Nanobody variants against a carrier domain-containing protein

The target is a carrier domain-containing protein from Gammaproteobacteria.

Target sequence: MDHTLLEQQLKQLLIRECDKEDDIDWQSIADDEPLFGPKSRIQMDSLDALQVSLALQQHYGVRIEGAKDGRRILNTIATIAAYIRQAQ

Starting nanobody: EVQLVESGGGVVQPGRSLRLSCAASGFTDEDDVDHWVRQAPGKGLEWIGNINTGGNTNYNPSLKSLVTISRDDSTNTLYLQMNSLRAEDTAIYYCARVNVAGGITIYWGKGTLVTVSS

In silico complex, binder last:
């Protein structure tokens, strides 16, 4: 399973879109690390979430819409990767 | 559930101005942030800017001098004012409502087409 490359690409994308390149080493991000909430060091805000969703559409052709999809899909790198693999 | 409907698109001449509207139905959360994005024919999506319920705005630096985002809370309507339109501004314009309090929700509008042509 070639999930390592996709997850690495997603981590780099996330850090870039959230403007965290100077604060967080993308290699230090665990696949199951929460991307928002009290336990998250990334703590995506509204612009981050939108920019990540736009970048995911641009690079992988997937769309995130509604309360159920955003909450479930943008939870961790692993959940984003699974969504992309399921859509492709 | 929130629904967003854009309007105000159409054919305009270069150099003119245009104001787009995004009417929201459903409740508004004070943590909602409303965004404008656009997609030119055959291109990816481009973020234009946003506005929160307190009226604070942020803009894509490449577009900042050409656009203004505002909202009218009494009508639950978001506006995008575009000035000095150019052919490269031809695109489908979408509004989106995003809330990250307690989770992540993203709602998209249907889009409205703006064609800038002489």
């Amino acid at each position: 399973m070639d999930h390592t490359l996709l997850e690495q690409q997603l981590k780099q994308l996330l850090i870039r879109e959230c403007d965290k390149e100077d604060d967080i080493d993308w290699q230090s991000i665990a696949d199951d690390e929460p991307l928002f909430g009290p336990k998250s060091r990334i703590q995506m805000d509204s612009l981050d979430a939108l920019q990540v969703s736009l970048a995911l559409q641009q690079h992988y052709g997937v769309r995130i819409e509604g309360a159920k999809d955003g909450r479930r899909i943008l939870n961790t790198i692993a959940t984003i990767a699974a969504y992309i693999r399921q859509a492709q | 559930e929130v629904q967003l409907v854009e309007s105000g698109g159409g054919v305009v001449q270069p150099g003119r101005s245009l104001r787009l509207s995004c009417a929201a139905s459903g409740f508004t959360d004070e943590d909602d942030v409303d965004h404008w994005v656009r997609q030119a024919p055959g291109k990816g999506l481009e973020w234009i800017g946003n506005i929160n319920t307190g009226g604070n705005t942020n803009y894509n630096p490449s577009l900042k001098s050409l656009v203004t985002i505002s909202r009218d809370d009494s009508t639950n309507t978001l506006y995008l004012q575009m000035n000095s339109l150019r052919a490269e501004d031809t695109a489908i314009y979408y509004c989106a409502r995003v809330n990250v309090a307690g989770g992540i929700t993203i709602y998209w509008g249907k889009g409205t087409l703006v064609t800038v042509s002489s």

Every structure and binding outcome described here comes from computation rather than experiment.

Q: What happens when the nanobody's Val100, in CDR3, is changed to Leu (numbering sequentially along each chain)?

A: Predicted affinity stays about the same. Valine rests against the target's Asp45 and Ser46, and the longer leucine also reaches Phe36. The extra contact brings no clear benefit, so the starting sequence remains the working design.

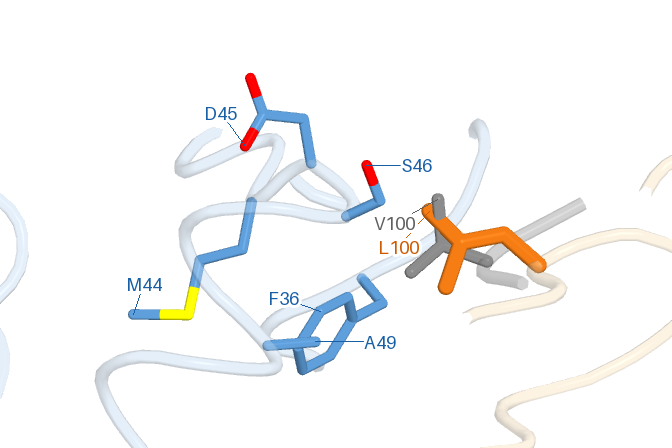
Val100 to Leu, with the old side chain in gray, the new one in orange and target residues, including Phe36, Asp45 and Ser46, in blue. Throughout, dashed lines are the polar contacts of just the one model drawn; the text counts only contacts that most of the models share.

Q: How does Asn56 to Thr, in CDR2, fare?

A: The variant is predicted to bind about as well and is not kept. Neither side chain makes steady contact with the target, which probably explains the indifference.

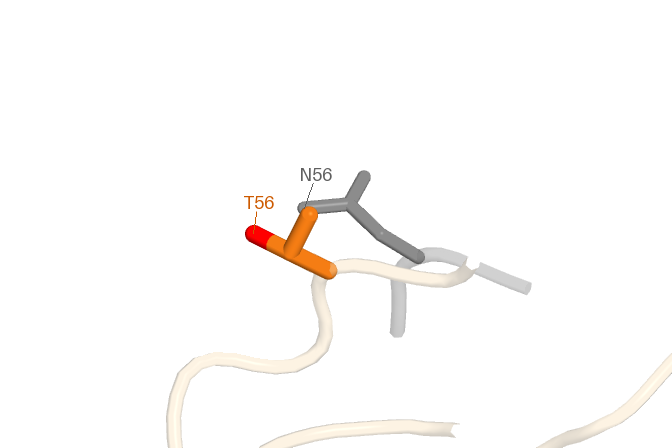
Asn56 to Thr, with no target residue close enough to be drawn.

Q: What does Ile104 to Leu do in CDR3?

A: It leaves predicted affinity essentially unchanged, and Ile104 stays. Both isomers lie against the target's Phe36, Gly70 and Leu74. Both also hydrogen-bond to its Arg71, backbone to backbone, a link that uses no side-chain atoms.

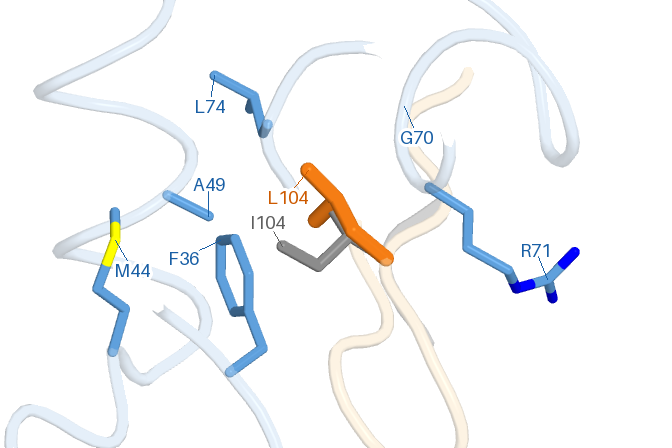
Ile104 to Leu among target residues Phe36, Gly70, Arg71 and Leu74.

Q: What about Val33 to Thr, in CDR1?

A: No real change in affinity is expected. Threonine has nearly the shape of valine and meets the target's Ser46 as valine does. The nanobody's Ile104 picks up a contact with target Ala49, but the substitution is not adopted.

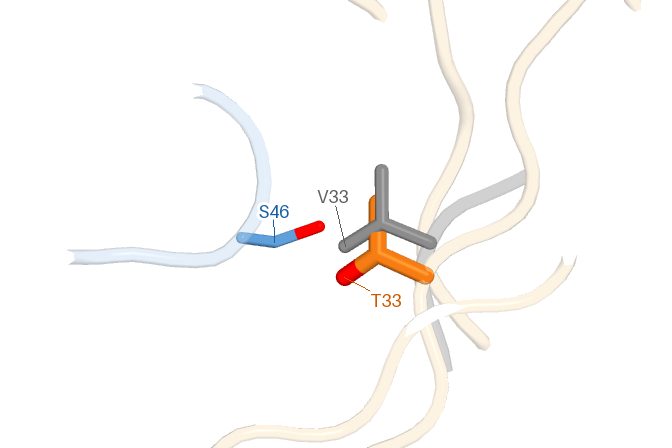
Val33 to Thr beside the target's Ser46.

Q: And Val33 to Leu?

A: Predicted affinity again holds level. Although larger than valine, leucine only grazes the target's Ser46, which suggests that little depends on close packing here. The working design keeps Val33.

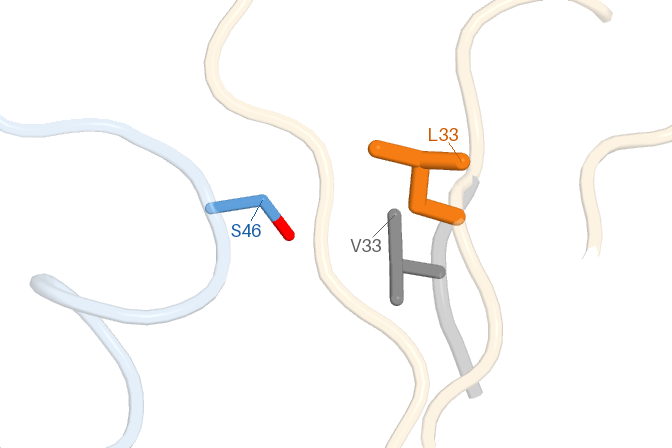
Val33 to Leu, shown with target Ser46.

Q: What follows from Val98 to Gln, in CDR3?

A: Predicted affinity falls sharply, and the substitution is dropped. Valine sits against Ser46 and Leu50 on a target helix, whereas the glutamine variant cannot be placed on the target with confidence. A longer, polar side chain may fit poorly here, but there are no reliable new contacts to confirm that.

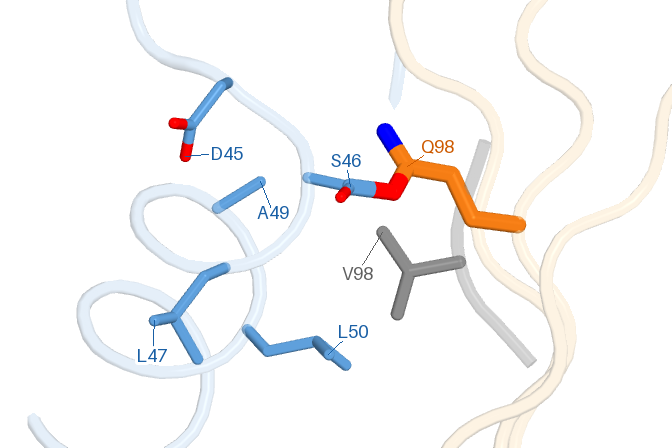
Val98 to Gln near target residues Ser46, Ala49 and Leu50.

Q: What is the effect of His35 to Phe, in CDR1?

A: The variant is predicted to bind better and becomes the working design. Histidine hydrogen-bonds to the target's Ser46 and touches Leu47 and Leu50. Phenylalanine gives up the bond and packs against all of these residues, while the nanobody's Ile104 gains contact with target Ala49. A nonpolar ring plausibly suits this leucine-rich surface well enough to outweigh the lost bond.

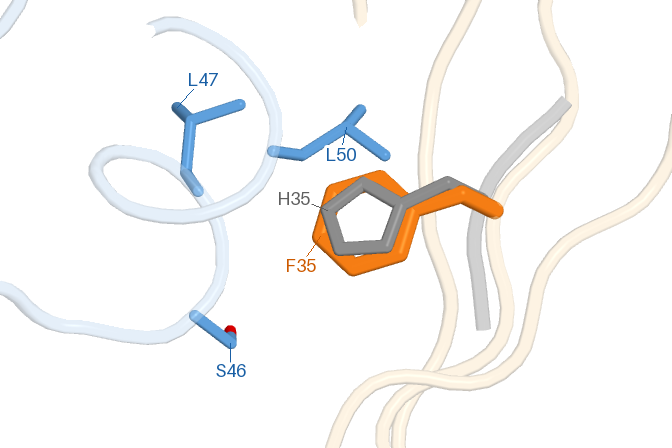
His35 to Phe facing the target's Ser46, Leu47 and Leu50.

Q: With Phe35 in place, how does Val98 to Tyr fare?

A: It is expected to reduce affinity greatly, so Val98 stays. In the working design valine contacts the target's Ser46, but with tyrosine no trustworthy binding arrangement emerges. The large ring may lack room so close to the helix.

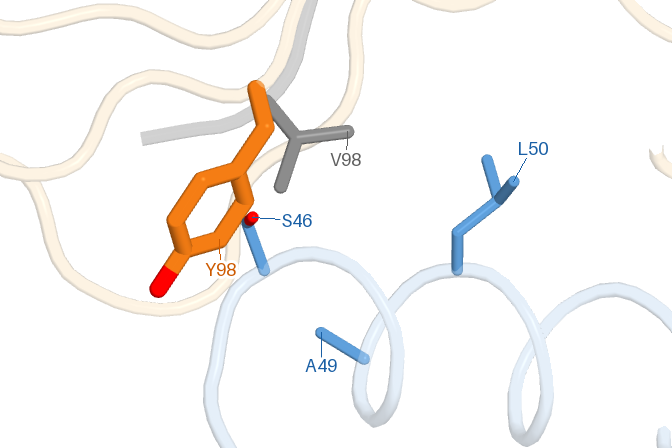
Val98 to Tyr, laid onto the earlier design's pose, with target Ser46, Ala49 and Leu50.

Q: What if Val98 to Leu is combined with Tyr107 to Ala, both in CDR3?

A: The pair is predicted to bind far worse, and neither substitution is kept. Beforehand, Val98 meets the target's Ser46 and Tyr107 lies against its Gly66. Afterward, the complex is too uncertain to read. Crowding by leucine, loss of the tyrosine ring or both could be responsible, and this round cannot separate them.

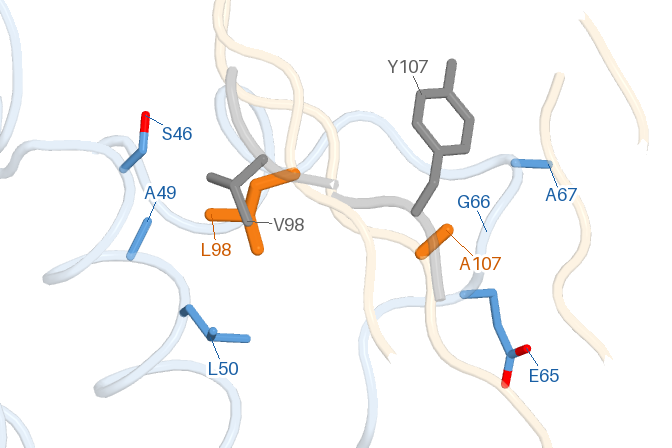
Val98 to Leu and Tyr107 to Ala, with target residues including Ser46, Leu50 and Gly66.

Q: How does the design respond to Phe35 to Trp?

A: Predicted affinity falls steeply, and Phe35 is retained. Tryptophan still touches the target's Leu47 and Leu50 but no longer Ser46. Elsewhere, the nanobody's Val33, Leu45 and Val100 lose contact with target Ser46, Gln57 and Asp45, respectively. Its Leu45 and Ile106 now reach target Gln51 and Ala49, and its Gln39 hydrogen-bonds to target Gln58. The larger ring seems to push the interface into a less favorable fit that the new contacts do not repay.

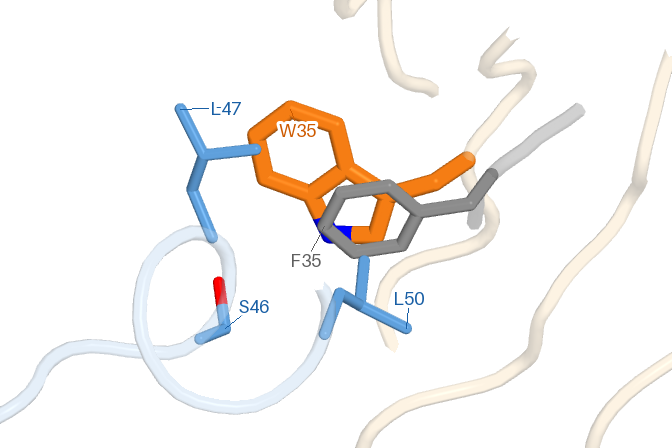
Phe35 to Trp beside target residues Ser46, Leu47 and Leu50.

Q: And to Phe35 to Arg?

A: This variant is predicted to bind much worse and is set aside. Phenylalanine's packing against the target's Ser46, Leu47 and Leu50 gives way to a complex that cannot be modelled reliably. A likely reason is the cost of burying a charged side chain against leucines.

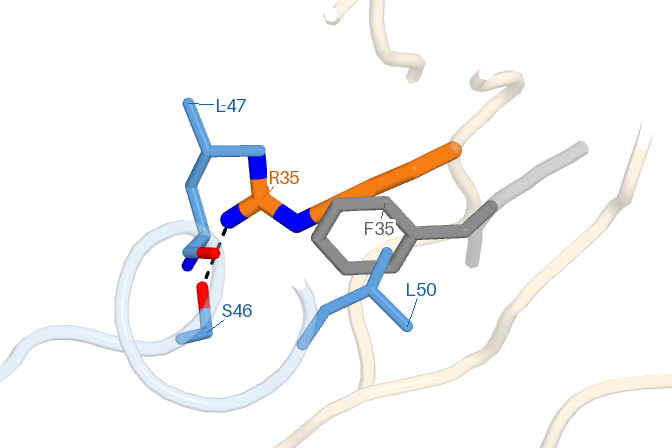
Phe35 to Arg, with the target's Ser46, Leu47 and Leu50.

Q: What comes of Ile104 to Val, in CDR3?

A: Predicted affinity rises, and Val104 joins Phe35 in the working design. Valine loses isoleucine's contact with the target's Ala49 but keeps Phe36, Gly70, Leu74 and the backbone bond to Arg71. The nanobody's Val100 now reaches target Phe36 as well. Since leucine at 104 makes no difference, the advantage may lie in a smaller side chain that lets the loop settle.

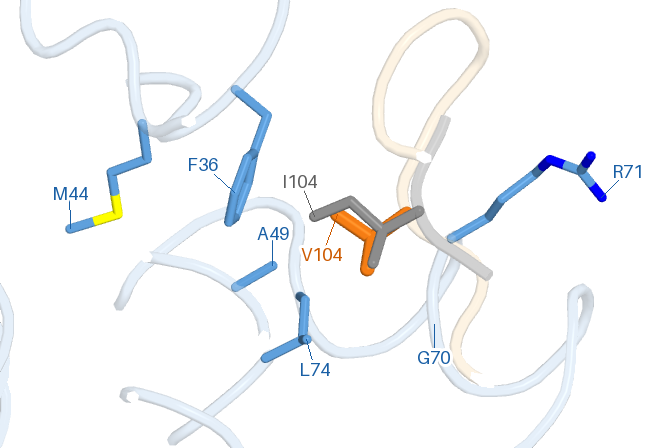
Ile104 to Val among target residues Phe36, Ala49, Gly70, Arg71 and Leu74.

Q: What does the neighboring substitution Gly103 to His do?

A: It is expected to reduce affinity, so glycine stays. Glycine only brushes the target's Arg71, whereas histidine packs against it and forms a hydrogen bond. These added contacts do not explain the loss. Perhaps the loop needs glycine's backbone freedom at this position.

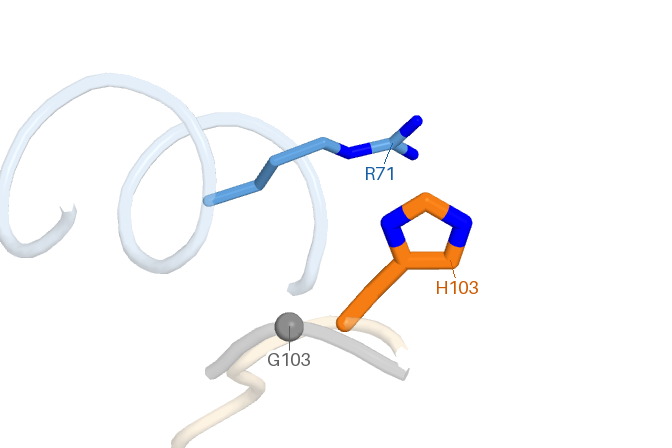
Gly103 to His next to the target's Arg71.

Q: How do Ala96 to Ile and Thr105 to Ser, both in CDR3, fare together?

A: The variant is predicted to bind better, and both substitutions enter the working design. Alanine scarcely reaches the target's Leu50, while isoleucine packs against it. Serine keeps threonine's contact with target Ala67. The framework's Trp108 leaves target Leu50 and gains a backbone hydrogen bond to target Glu65. Better hydrophobic filling beside Leu50 is a reasonable explanation, but neither substitution is tested alone, so the credit belongs to the pair.

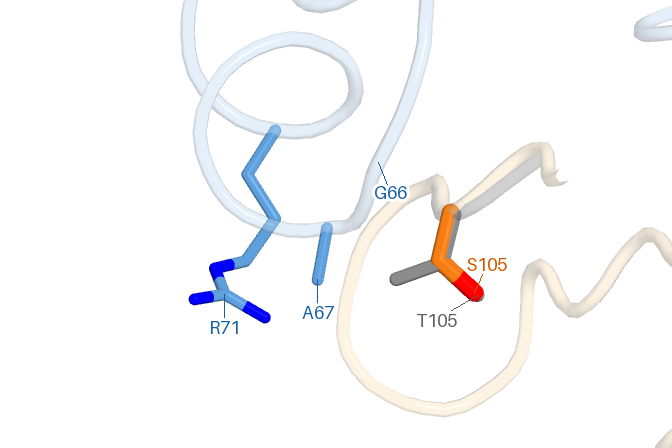
Thr105 to Ser near target residues Gly66, Ala67 and Arg71.

Q: What happens when Phe35 to His and Val104 to Ile are made together?

A: Predicted affinity falls a long way, and the working design stands. Histidine restores the hydrogen bond to the target's Ser46, and isoleucine touches the same target residues as valine. However, the framework's Val37 and Trp47 both lose contact with target Leu50. Looser packing around that leucine may contribute, though this round alone cannot divide the loss between the substitutions.

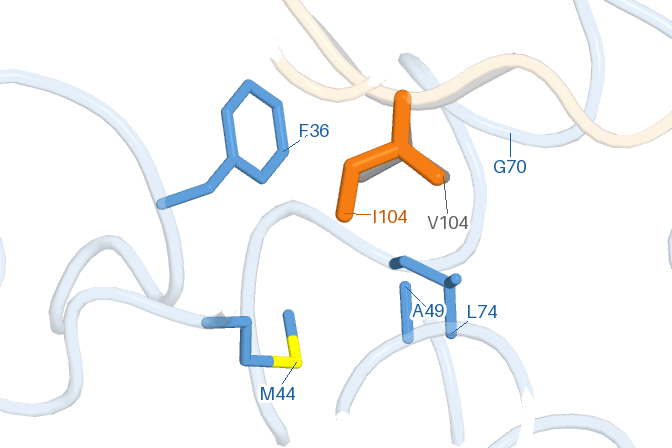
Val104 to Ile, with target residues including Phe36, Gly70 and Leu74.

Q: What about Phe35 to His on its own?

A: The variant is predicted to bind worse, so Phe35 remains. Again the bond to target Ser46 returns, while the nanobody's Val37 and Trp47 lose target Leu50. This ties those lost contacts to position 35 and suggests that phenylalanine helps its neighbors pack. The fall is smaller than in the previous round, consistent with a separate benefit from Val104.

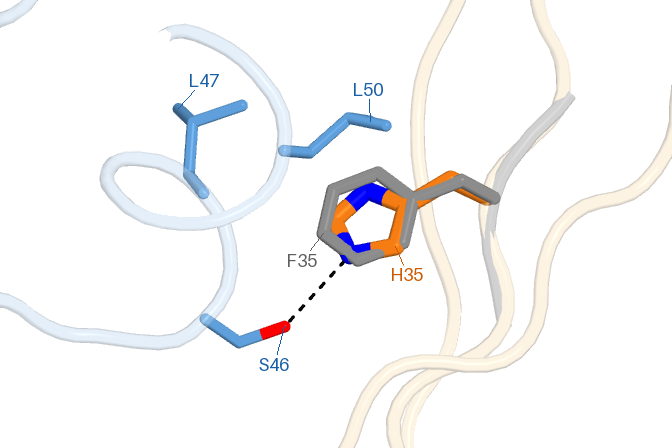
Phe35 to His facing target Ser46, Leu47 and Leu50.

Q: What is the result of Gly102 to Ala, in CDR3?

A: Expected affinity hardly moves, and the substitution is not carried forward. Glycine makes only glancing contact with the target's Arg71, while alanine forms a backbone hydrogen bond to it. Such a bond may gain little if it merely replaces one with water.

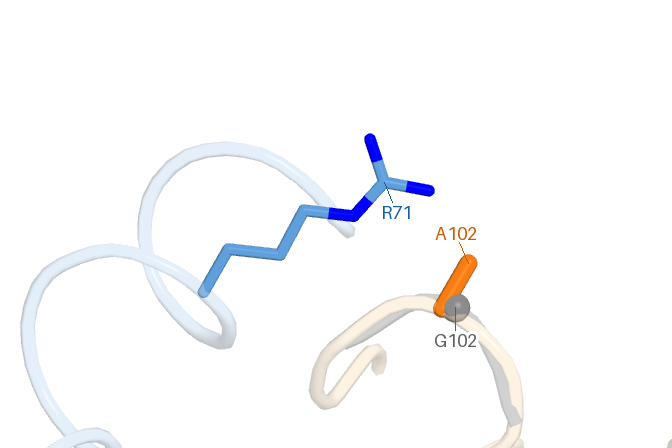
Gly102 to Ala beside target Arg71.

Q: How does Val98 to Ser turn out?

A: It is expected to reduce affinity severely, and valine is kept. Serine makes only faint contact with the target's Ser46 and Ala49, and a new contact between the nanobody's Ile106 and that alanine does not compensate. With glutamine and tyrosine also faring badly, the position appears to need a side chain that is both compact and nonpolar.

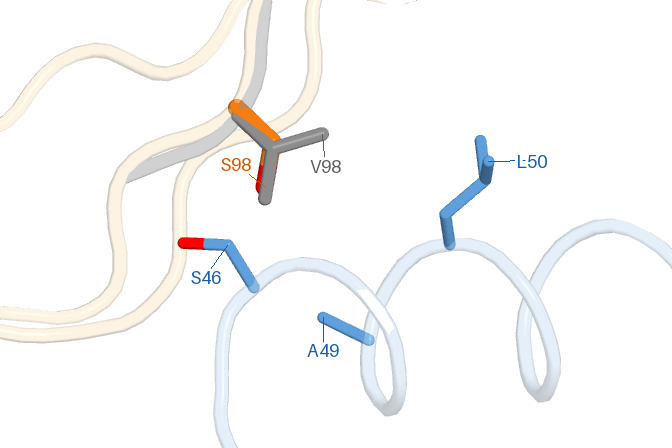
Val98 to Ser near the target's Ser46, Ala49 and Leu50.

Q: What does Gly54 to Lys do in CDR2?

A: Predicted binding is much the same, and the working design is unchanged. Neither residue has a lasting contact with the target, so the added length and charge probably lie outside the interface.

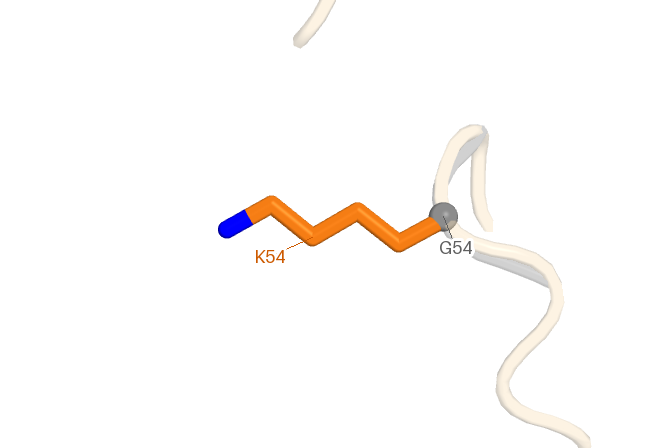
Gly54 to Lys, with no target residue near enough to show.

Q: Which design is best overall?

A: It is the one carrying His35 to Phe, Ala96 to Ile, Ile104 to Val and Thr105 to Ser. It is predicted to bind far better than the start, and its interface is modelled with confidence.

Final nanobody: EVQLVESGGGVVQPGRSLRLSCAASGFTDEDDVDFWVRQAPGKGLEWIGNINTGGNTNYNPSLKSLVTISRDDSTNTLYLQMNSLRAEDTAIYYCIRVNVAGGVSIYWGKGTLVTVSS

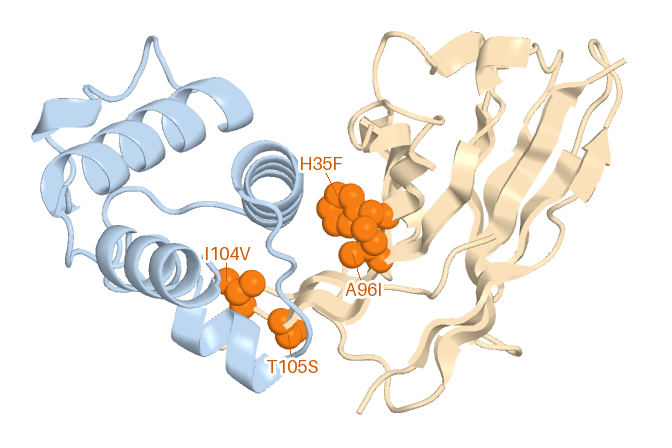
The whole final complex, with the target in pale blue, the nanobody in pale orange and the side chains that differ from the start as orange spheres.

Q: What does this target want from a binder?

A: The predictions favor closely fitted nonpolar side chains against the target helix bearing Ser46, Leu47, Leu50 and Leu54. On the nanobody, that means phenylalanine at 35 and valine at 98, with the framework's Val37, Leu45, Trp47 and Trp108 covering more of the same helix. Ile96 adds packing there, although it is favored only as tested, together with Ser105.

Along CDR3, the predictions prefer a small branched valine at 104, facing the target's Phe36, Gly70 and Leu74. Backbone hydrogen bonds link the nanobody's Val104, Ile106 and Trp108 to target Arg71, Gly66 and Glu65, respectively. Nanobody positions 33, 54, 56, 100 and 102 tolerate the substitutions tried without benefiting from them.

The predictions argue against tryptophan, arginine or histidine at 35, bulky or polar residues at 98, and histidine in place of Gly103. They also caution against counting on an added hydrogen bond, since side-chain size and nonpolar fit appear to matter more on this surface.